# Reshaping a minibinder for interleukin-21

Our target is interleukin-21 from the fish group Percomorphaceae: MKLVALCLFAVCCSSLANTSTVLNQVRKLREVQKELNDVKDTVLKSDKMFNAPPQDIEDGCCLSALKCFRTNLEIDAAEKPQRKLYRSLRNPLTESALAFCTSENNSTCQSCDSLPKVSGREFFNRLESLIQMGLSNLSMN

Our starting design is an 88-residue minibinder: DDDDEDEDEEEEAIRMLIQQDEEQVRIFEQMARQAENREELIAVLRMLERFLRQQMRQFSDHPRLQRYLRYLLREVRERMEMVERLAQ

Folding the sequences together gives this model.
Amino acid sequence: MKLVALCLFAVCCSSLANTSTVLNQVRKLREVQKELNDVKDTVLKSDKMFNAPPQDIEDGCCLSALKCFRTNLEIDAAEKPQRKLYRSLRNPLTESALAFCTSENNSTCQSCDSLPKVSGREFFNRLESLIQMGLSNLSMN
Amino acid sequence: DDDDEDEDEEEEAIRMLIQQDEEQVRIFEQMARQAENREELIAVLRMLERFLRQQMRQFSDHPRLQRYLRYLLREVRERMEMVERLAQ
């Protein structure tokens, strides 16, 4: 069997084996969307500023961006809605949903501390965009 | 308590992902058994190694997944070393 045929066979079998995981990834990302809405009202009333990944995330940097969003939420995780959102963003199903845009060399991604601070409105809009990107990718597969 | 529910969900997610990785490893092992020569066998094992390393990067914040993936990666490396020794 040729190496190319082996690669195609592995991809095909892997896709079929992942159906249950995809459904649970979608469920988890929908939960993140709900939890995000629960947090928005509180953050929009605050003058707090957050380090946020850019609106257009660099190729291969989705996981790094997710971790940056989590780090900024951890600082303000005293309230129950923020704690639930933080934990859902840390869940391995959430992380795995972004595997399609995670590269072998993630050292080229910007450090979270070096990113500019933005309003809470912009921060959560960008986070919601990242979650939507994950959902869009899961619906294509 | 809500915190207990979140911890249970994370543990379930970890179990699911381990099971998925185990199924992927079984697929690579089947491909390795079907390899017609040493070059094909090494190529399959290198693809499995690349897959495991990508999984380790993806789940770097989850120690249980990391321990499991390091164990699998060590097994694959030892197998590649054995195949190379038998070529001599």

The site is mostly helical. The binder's first two helices and the loop after them gather around target P92, L93, E95 and S96, with target K67, R70, R87 and R90 offering positive charge nearby. All structures and binding effects here are model predictions, and experiments might show otherwise.

Each variant is built on the running best and compared with it. Replacements always refer to the binder.

## 1. D6N+R50K

We begin with D6N+R50K, and predicted affinity barely moves. Binder N6 rests against target R87 as the aspartate did, and binder K50 preserves the salt bridge to target E104. The starting design stays.

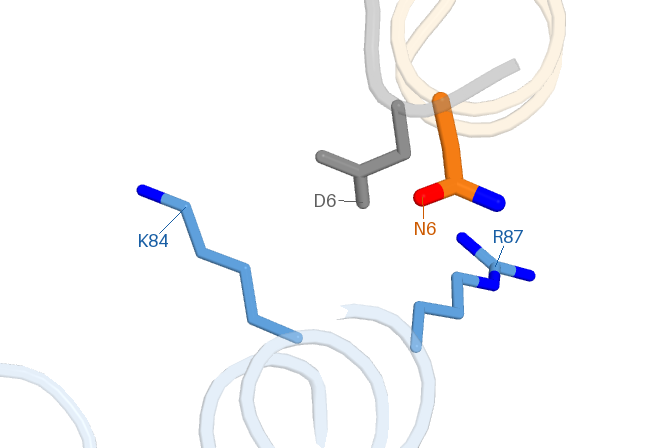
D6N beside target K84 and R87, with the old side chain gray, the new one orange and the target's residues blue. The close-ups each come from a single predicted structure, whose polar contacts are dashed; only those that persist from model to model count as bonds in the text.

## 2. E40R+R57L

With E40R+R57L, predicted affinity decreases sharply. Binder R57 had hydrogen-bonded to the backbone of target E104, which a leucine side chain cannot do, while binder E40 only grazed target K2. The variant has no reliable pose, so the cause remains open.

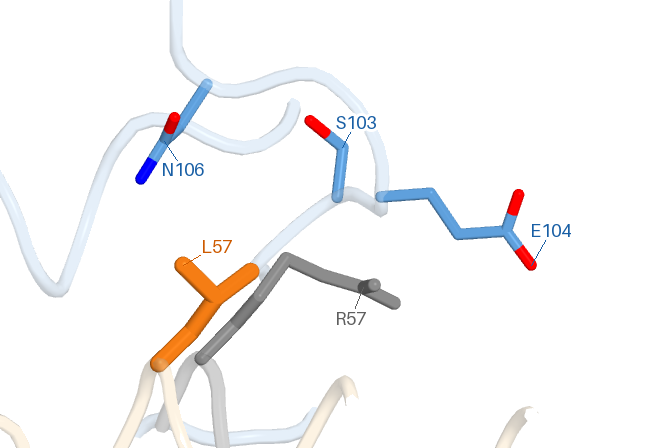
R57L laid onto the earlier pose, near target S103, E104 and N106.

## 3. D3E+Q20I

D3E+Q20I brings a large decrease in predicted affinity. The model cannot place this binder with confidence. Binder D3 hardly reached the target, whereas binder Q20 hydrogen-bonded to target T21, so I suspect the nonpolar isoleucine, though neither replacement is tested alone.

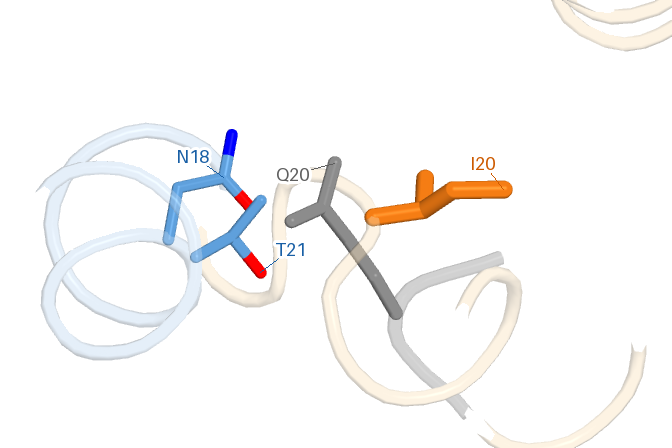
Q20I laid onto the earlier pose, beside target N18 and T21.

## 4. F59Y+L65Q

Next comes F59Y+L65Q, and predicted affinity decreases steeply. Both original binder residues lay against target P92, and F59 also met target S96. Adding polar groups may spoil that packing, but there is no trustworthy pose to check.

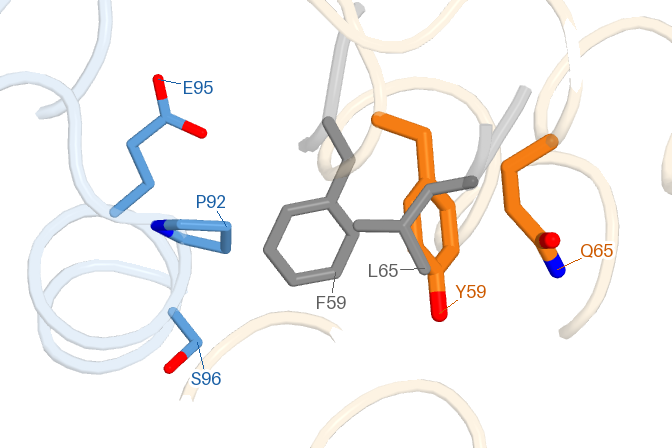
F59Y+L65Q laid onto the earlier pose, around target P92, E95 and S96.

## 5. R57H+D61E

For R57H+D61E, predicted affinity is about level. Binder H57 gives up the backbone hydrogen bond to target E104 but packs against that residue and target N106, so the bond seems dispensable. Binder E61 keeps a salt bridge to target R70 and trades the one with target K67 for one with R90. We still hold the starting design.

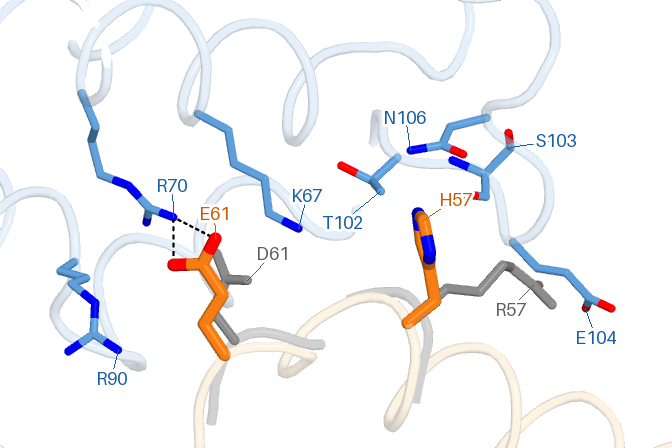
R57H+D61E with target K67, R70, R90, E104 and N106.

## 6. Q58I+F59H

With Q58I+F59H, predicted affinity increases. At the end of the second helix, binder Q58 had hydrogen-bonded to target T102 and the backbone of target E95. Isoleucine instead packs against target L63, E95 and A99, a partly hydrophobic patch.

Next door, binder H59 keeps a ring against target P92 and S96 and adds hydrogen bonds to target E95 and S96, which phenylalanine's ring cannot form. Either replacement could supply the gain, and we carry both forward as the running best.

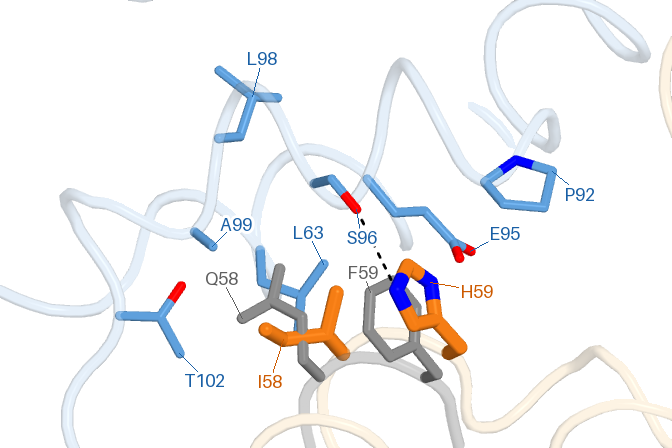
Q58I+F59H among target L63, P92, E95, S96, A99 and T102.

## 7. E36F+H59R

Predicted affinity decreases with E36F+H59R. Binder position 36 makes no lasting contact either way. Binder R59 only brushes target E95, losing the histidine's packing and hydrogen bonds. Opposite charge, it seems, is no substitute for fit here.

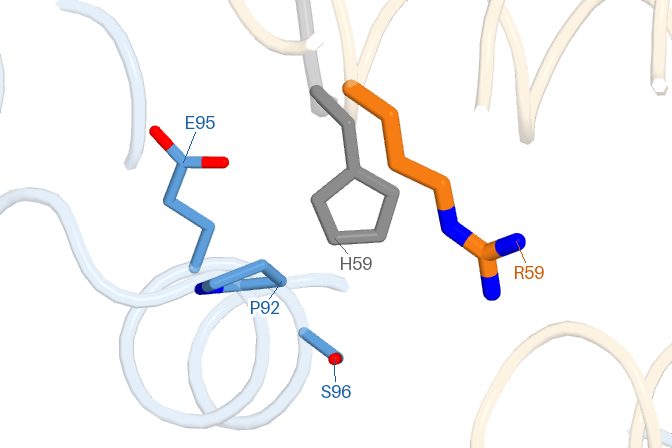
H59R beside target P92, E95 and S96.

## 8. M16I+S60D

Now take M16I+S60D: predicted affinity increases. Binder I16, in the first helix, still touches target N24 and also reaches the hydrophobic target L93, as binder L17 now does. In the loop, binder D60 turns serine's hydrogen bond with target K67 into a salt bridge. Both packing and charge pairing plausibly help, and this variant becomes the running best.

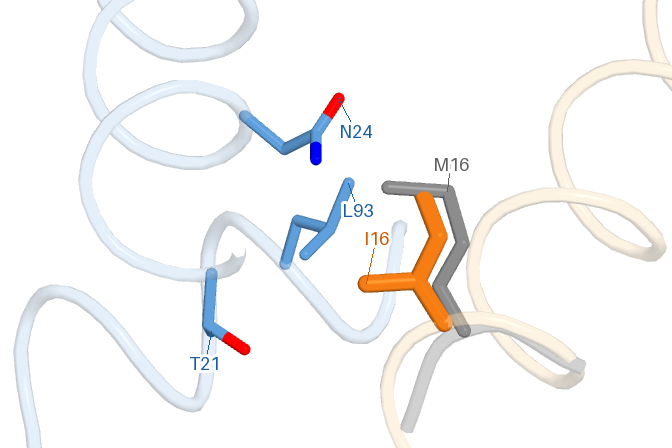
M16I with target T21, N24 and L93.

## 9. L17F+Q24R

L17F+Q24R decreases predicted affinity. Binder L17 sat against target P92 and L93, but the bulkier phenylalanine holds no steady contact. Binder R24 gains a hydrogen bond to the backbone of target C13, while binder D2 and D3 lose salt bridges to target K80 and R87. The new bond apparently cannot offset these losses.

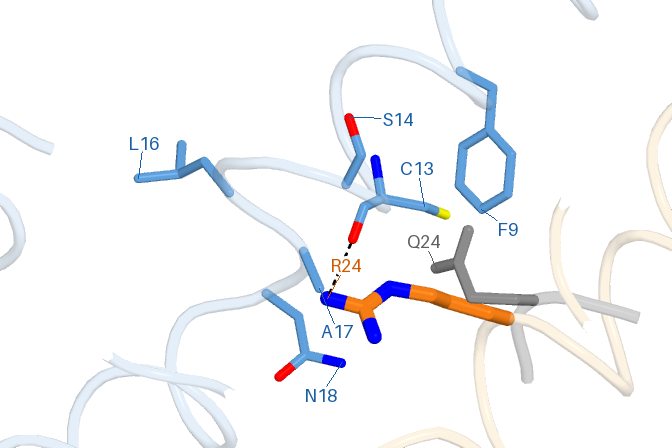
Q24R near target C13, S14, A17 and N18.

## 10. R26V+Q54R

With R26V+Q54R, we see a decrease in predicted affinity. Binder position 26 has no steady target contact, and binder R54 finds the backbone of target A99 with a hydrogen bond. Elsewhere, though, binder I16 and L17 both leave target L93, which may be the cost.

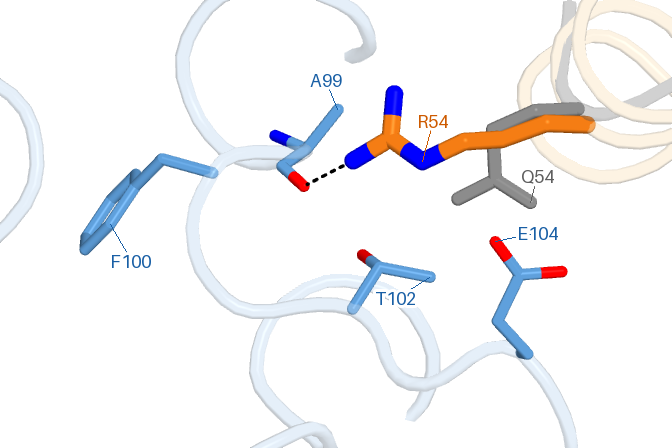
Q54R near target A99, F100, T102 and E104.

## 11. D2I+E10Y

D2I+E10Y leaves predicted affinity roughly unchanged. Binder I2 still touches target K80, without the salt bridge, and binder Y10 exchanges a salt bridge with target R90 for packing on target P92. Perhaps these effects cancel; the running best stays.

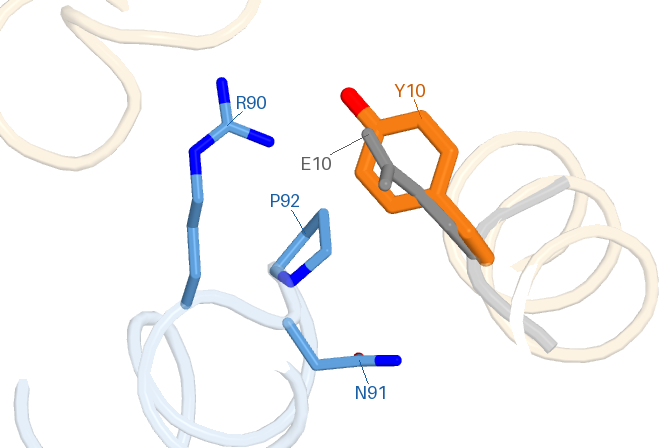
E10Y beside target R90, N91 and P92.

## 12. Q34A+D61E

Predicted affinity holds steady with Q34A+D61E. Binder position 34 stays clear of the target. Binder E61 preserves the salt bridge to target R70 and the backbone hydrogen bond to target R90, so either acid appears to serve. We keep the aspartate.

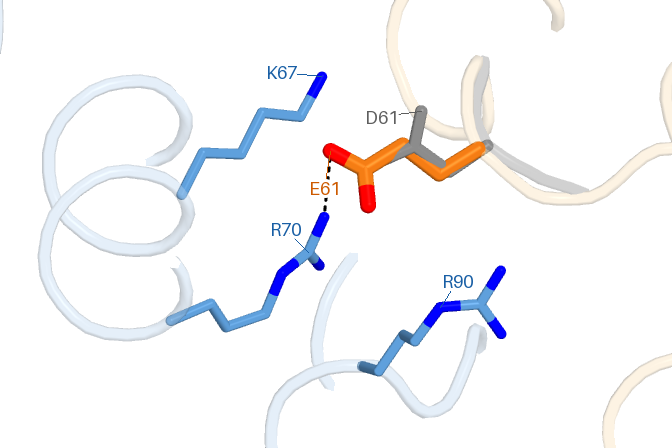
D61E with target K67, R70 and R90.

## 13. E10Q+H59M

For E10Q+H59M, the decrease in predicted affinity is large. Binder Q10 loses the salt bridge to target R90. Binder M59 packs where histidine did but makes no hydrogen bond to target E95, and the neighbouring binder D61 and H62 lose contacts with target R90. The loop may need more than filled space at position 59.

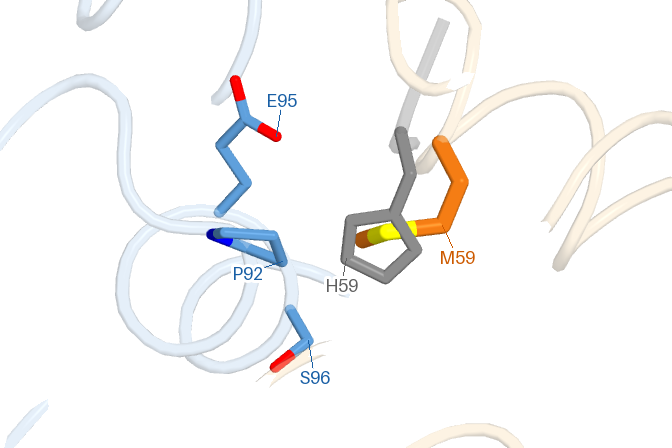
H59M against target P92, E95 and S96.

## 14. L17R+L65N

L17R+L65N decreases predicted affinity heavily. Both binder leucines covered target P92, and L17 also met target L93. Charged or polar side chains probably suit this nonpolar surface poorly, although no dependable pose emerges to confirm it.

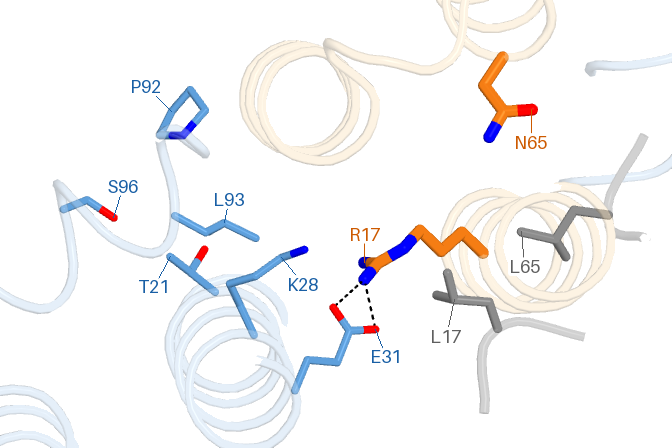
L17R+L65N with target K28, E31, P92, L93 and S96.

## 15. E9D+Q20H

With E9D+Q20H, predicted affinity is much the same. The shorter binder D9 loses the salt bridge to target K28. Binder H20 only skims target A17, N18 and T21, without glutamine's hydrogen bonds to the latter two. The contacts don't explain why this costs so little, and the running best stays.

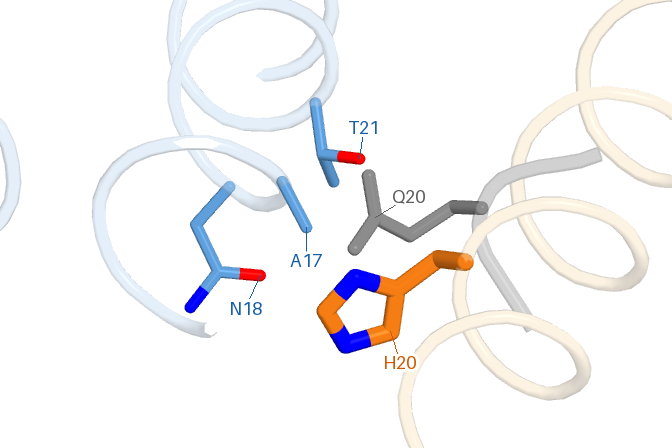
Q20H beside target A17, N18 and T21.

## 16. Q20D+Q24V

Predicted affinity decreases greatly with Q20D+Q24V. No convincing pose remains. Binder Q24 hardly touched target C13, and losing binder Q20's hydrogen bonds was just tolerated, so that loss alone is an unlikely cause. Aspartate and valine both favor helices less than glutamine does, which might matter.

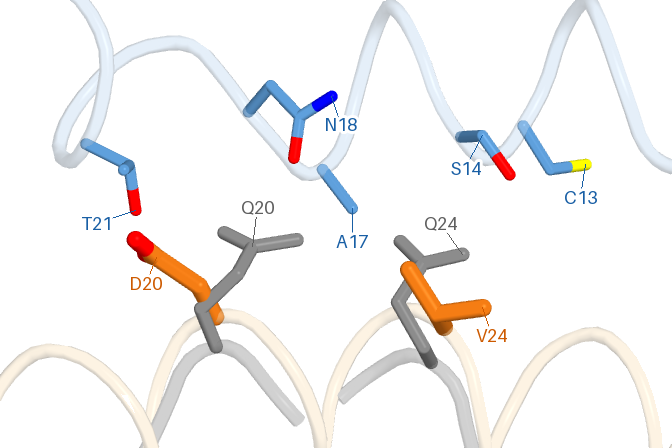
Q20D+Q24V laid onto the earlier pose, near target C13, S14, A17, N18 and T21.

## 17. E10Q+L17I

E10Q+L17I makes little difference to predicted affinity, and the running best stays. Binder I17 keeps target P92 but lets go of target L93. Binder Q10 again loses its salt bridge to target R90. Since E10Q is tolerated here, H59M becomes the likelier cause of the drop in variant 13.

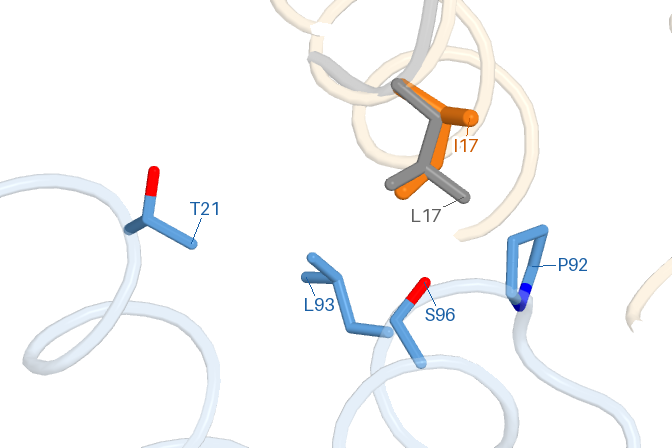
L17I with target T21, P92, L93 and S96.

## What this target wants

The overall best is variant 8, carrying M16I+Q58I+F59H+S60D. Its modelled interface is confident, and its predicted affinity is far above that of the start.

Here is its sequence: DDDDEDEDEEEEAIRILIQQDEEQVRIFEQMARQAENREELIAVLRMLERFLRQQMRIHDDHPRLQRYLRYLLREVRERMEMVERLAQ

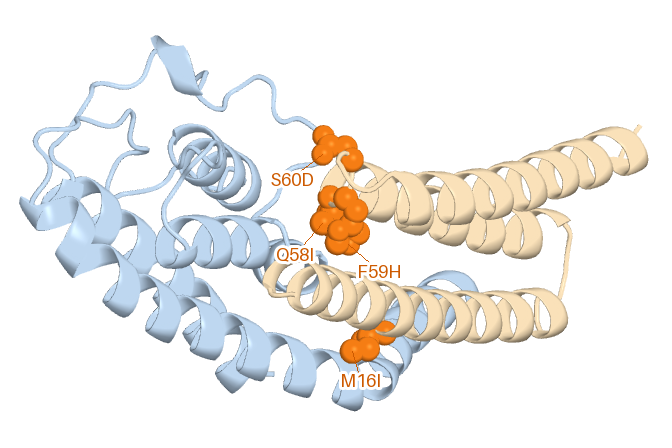
The final complex, with the target pale blue, the binder pale orange and the side chains that differ from the start as orange spheres.

So what do the predictions favor? First, aliphatic cover for target P92 and L93, from binder A13, I16, L17 and L65, with binder I58 against target L63 and A99. Isoleucine is tolerated at binder position 17, but variants with phenylalanine or arginine there, or an amide at 65, fare worse.

Second, they favor a loop that combines shape with polarity. Binder H59 and H62 both pack on target P92 and hydrogen-bond to target E95, while acids at binder positions 60 and 61 pair with target K67 and R70. Arginine and methionine at 59 appear best avoided.

The first helix's salt bridges look more negotiable, and at binder position 20 glutamine or histidine looks safer than isoleucine or aspartate. Because the replacements come in pairs, these preferences are inferences, but the predictions consistently favor preserving the fit around target P92, L93 and E95.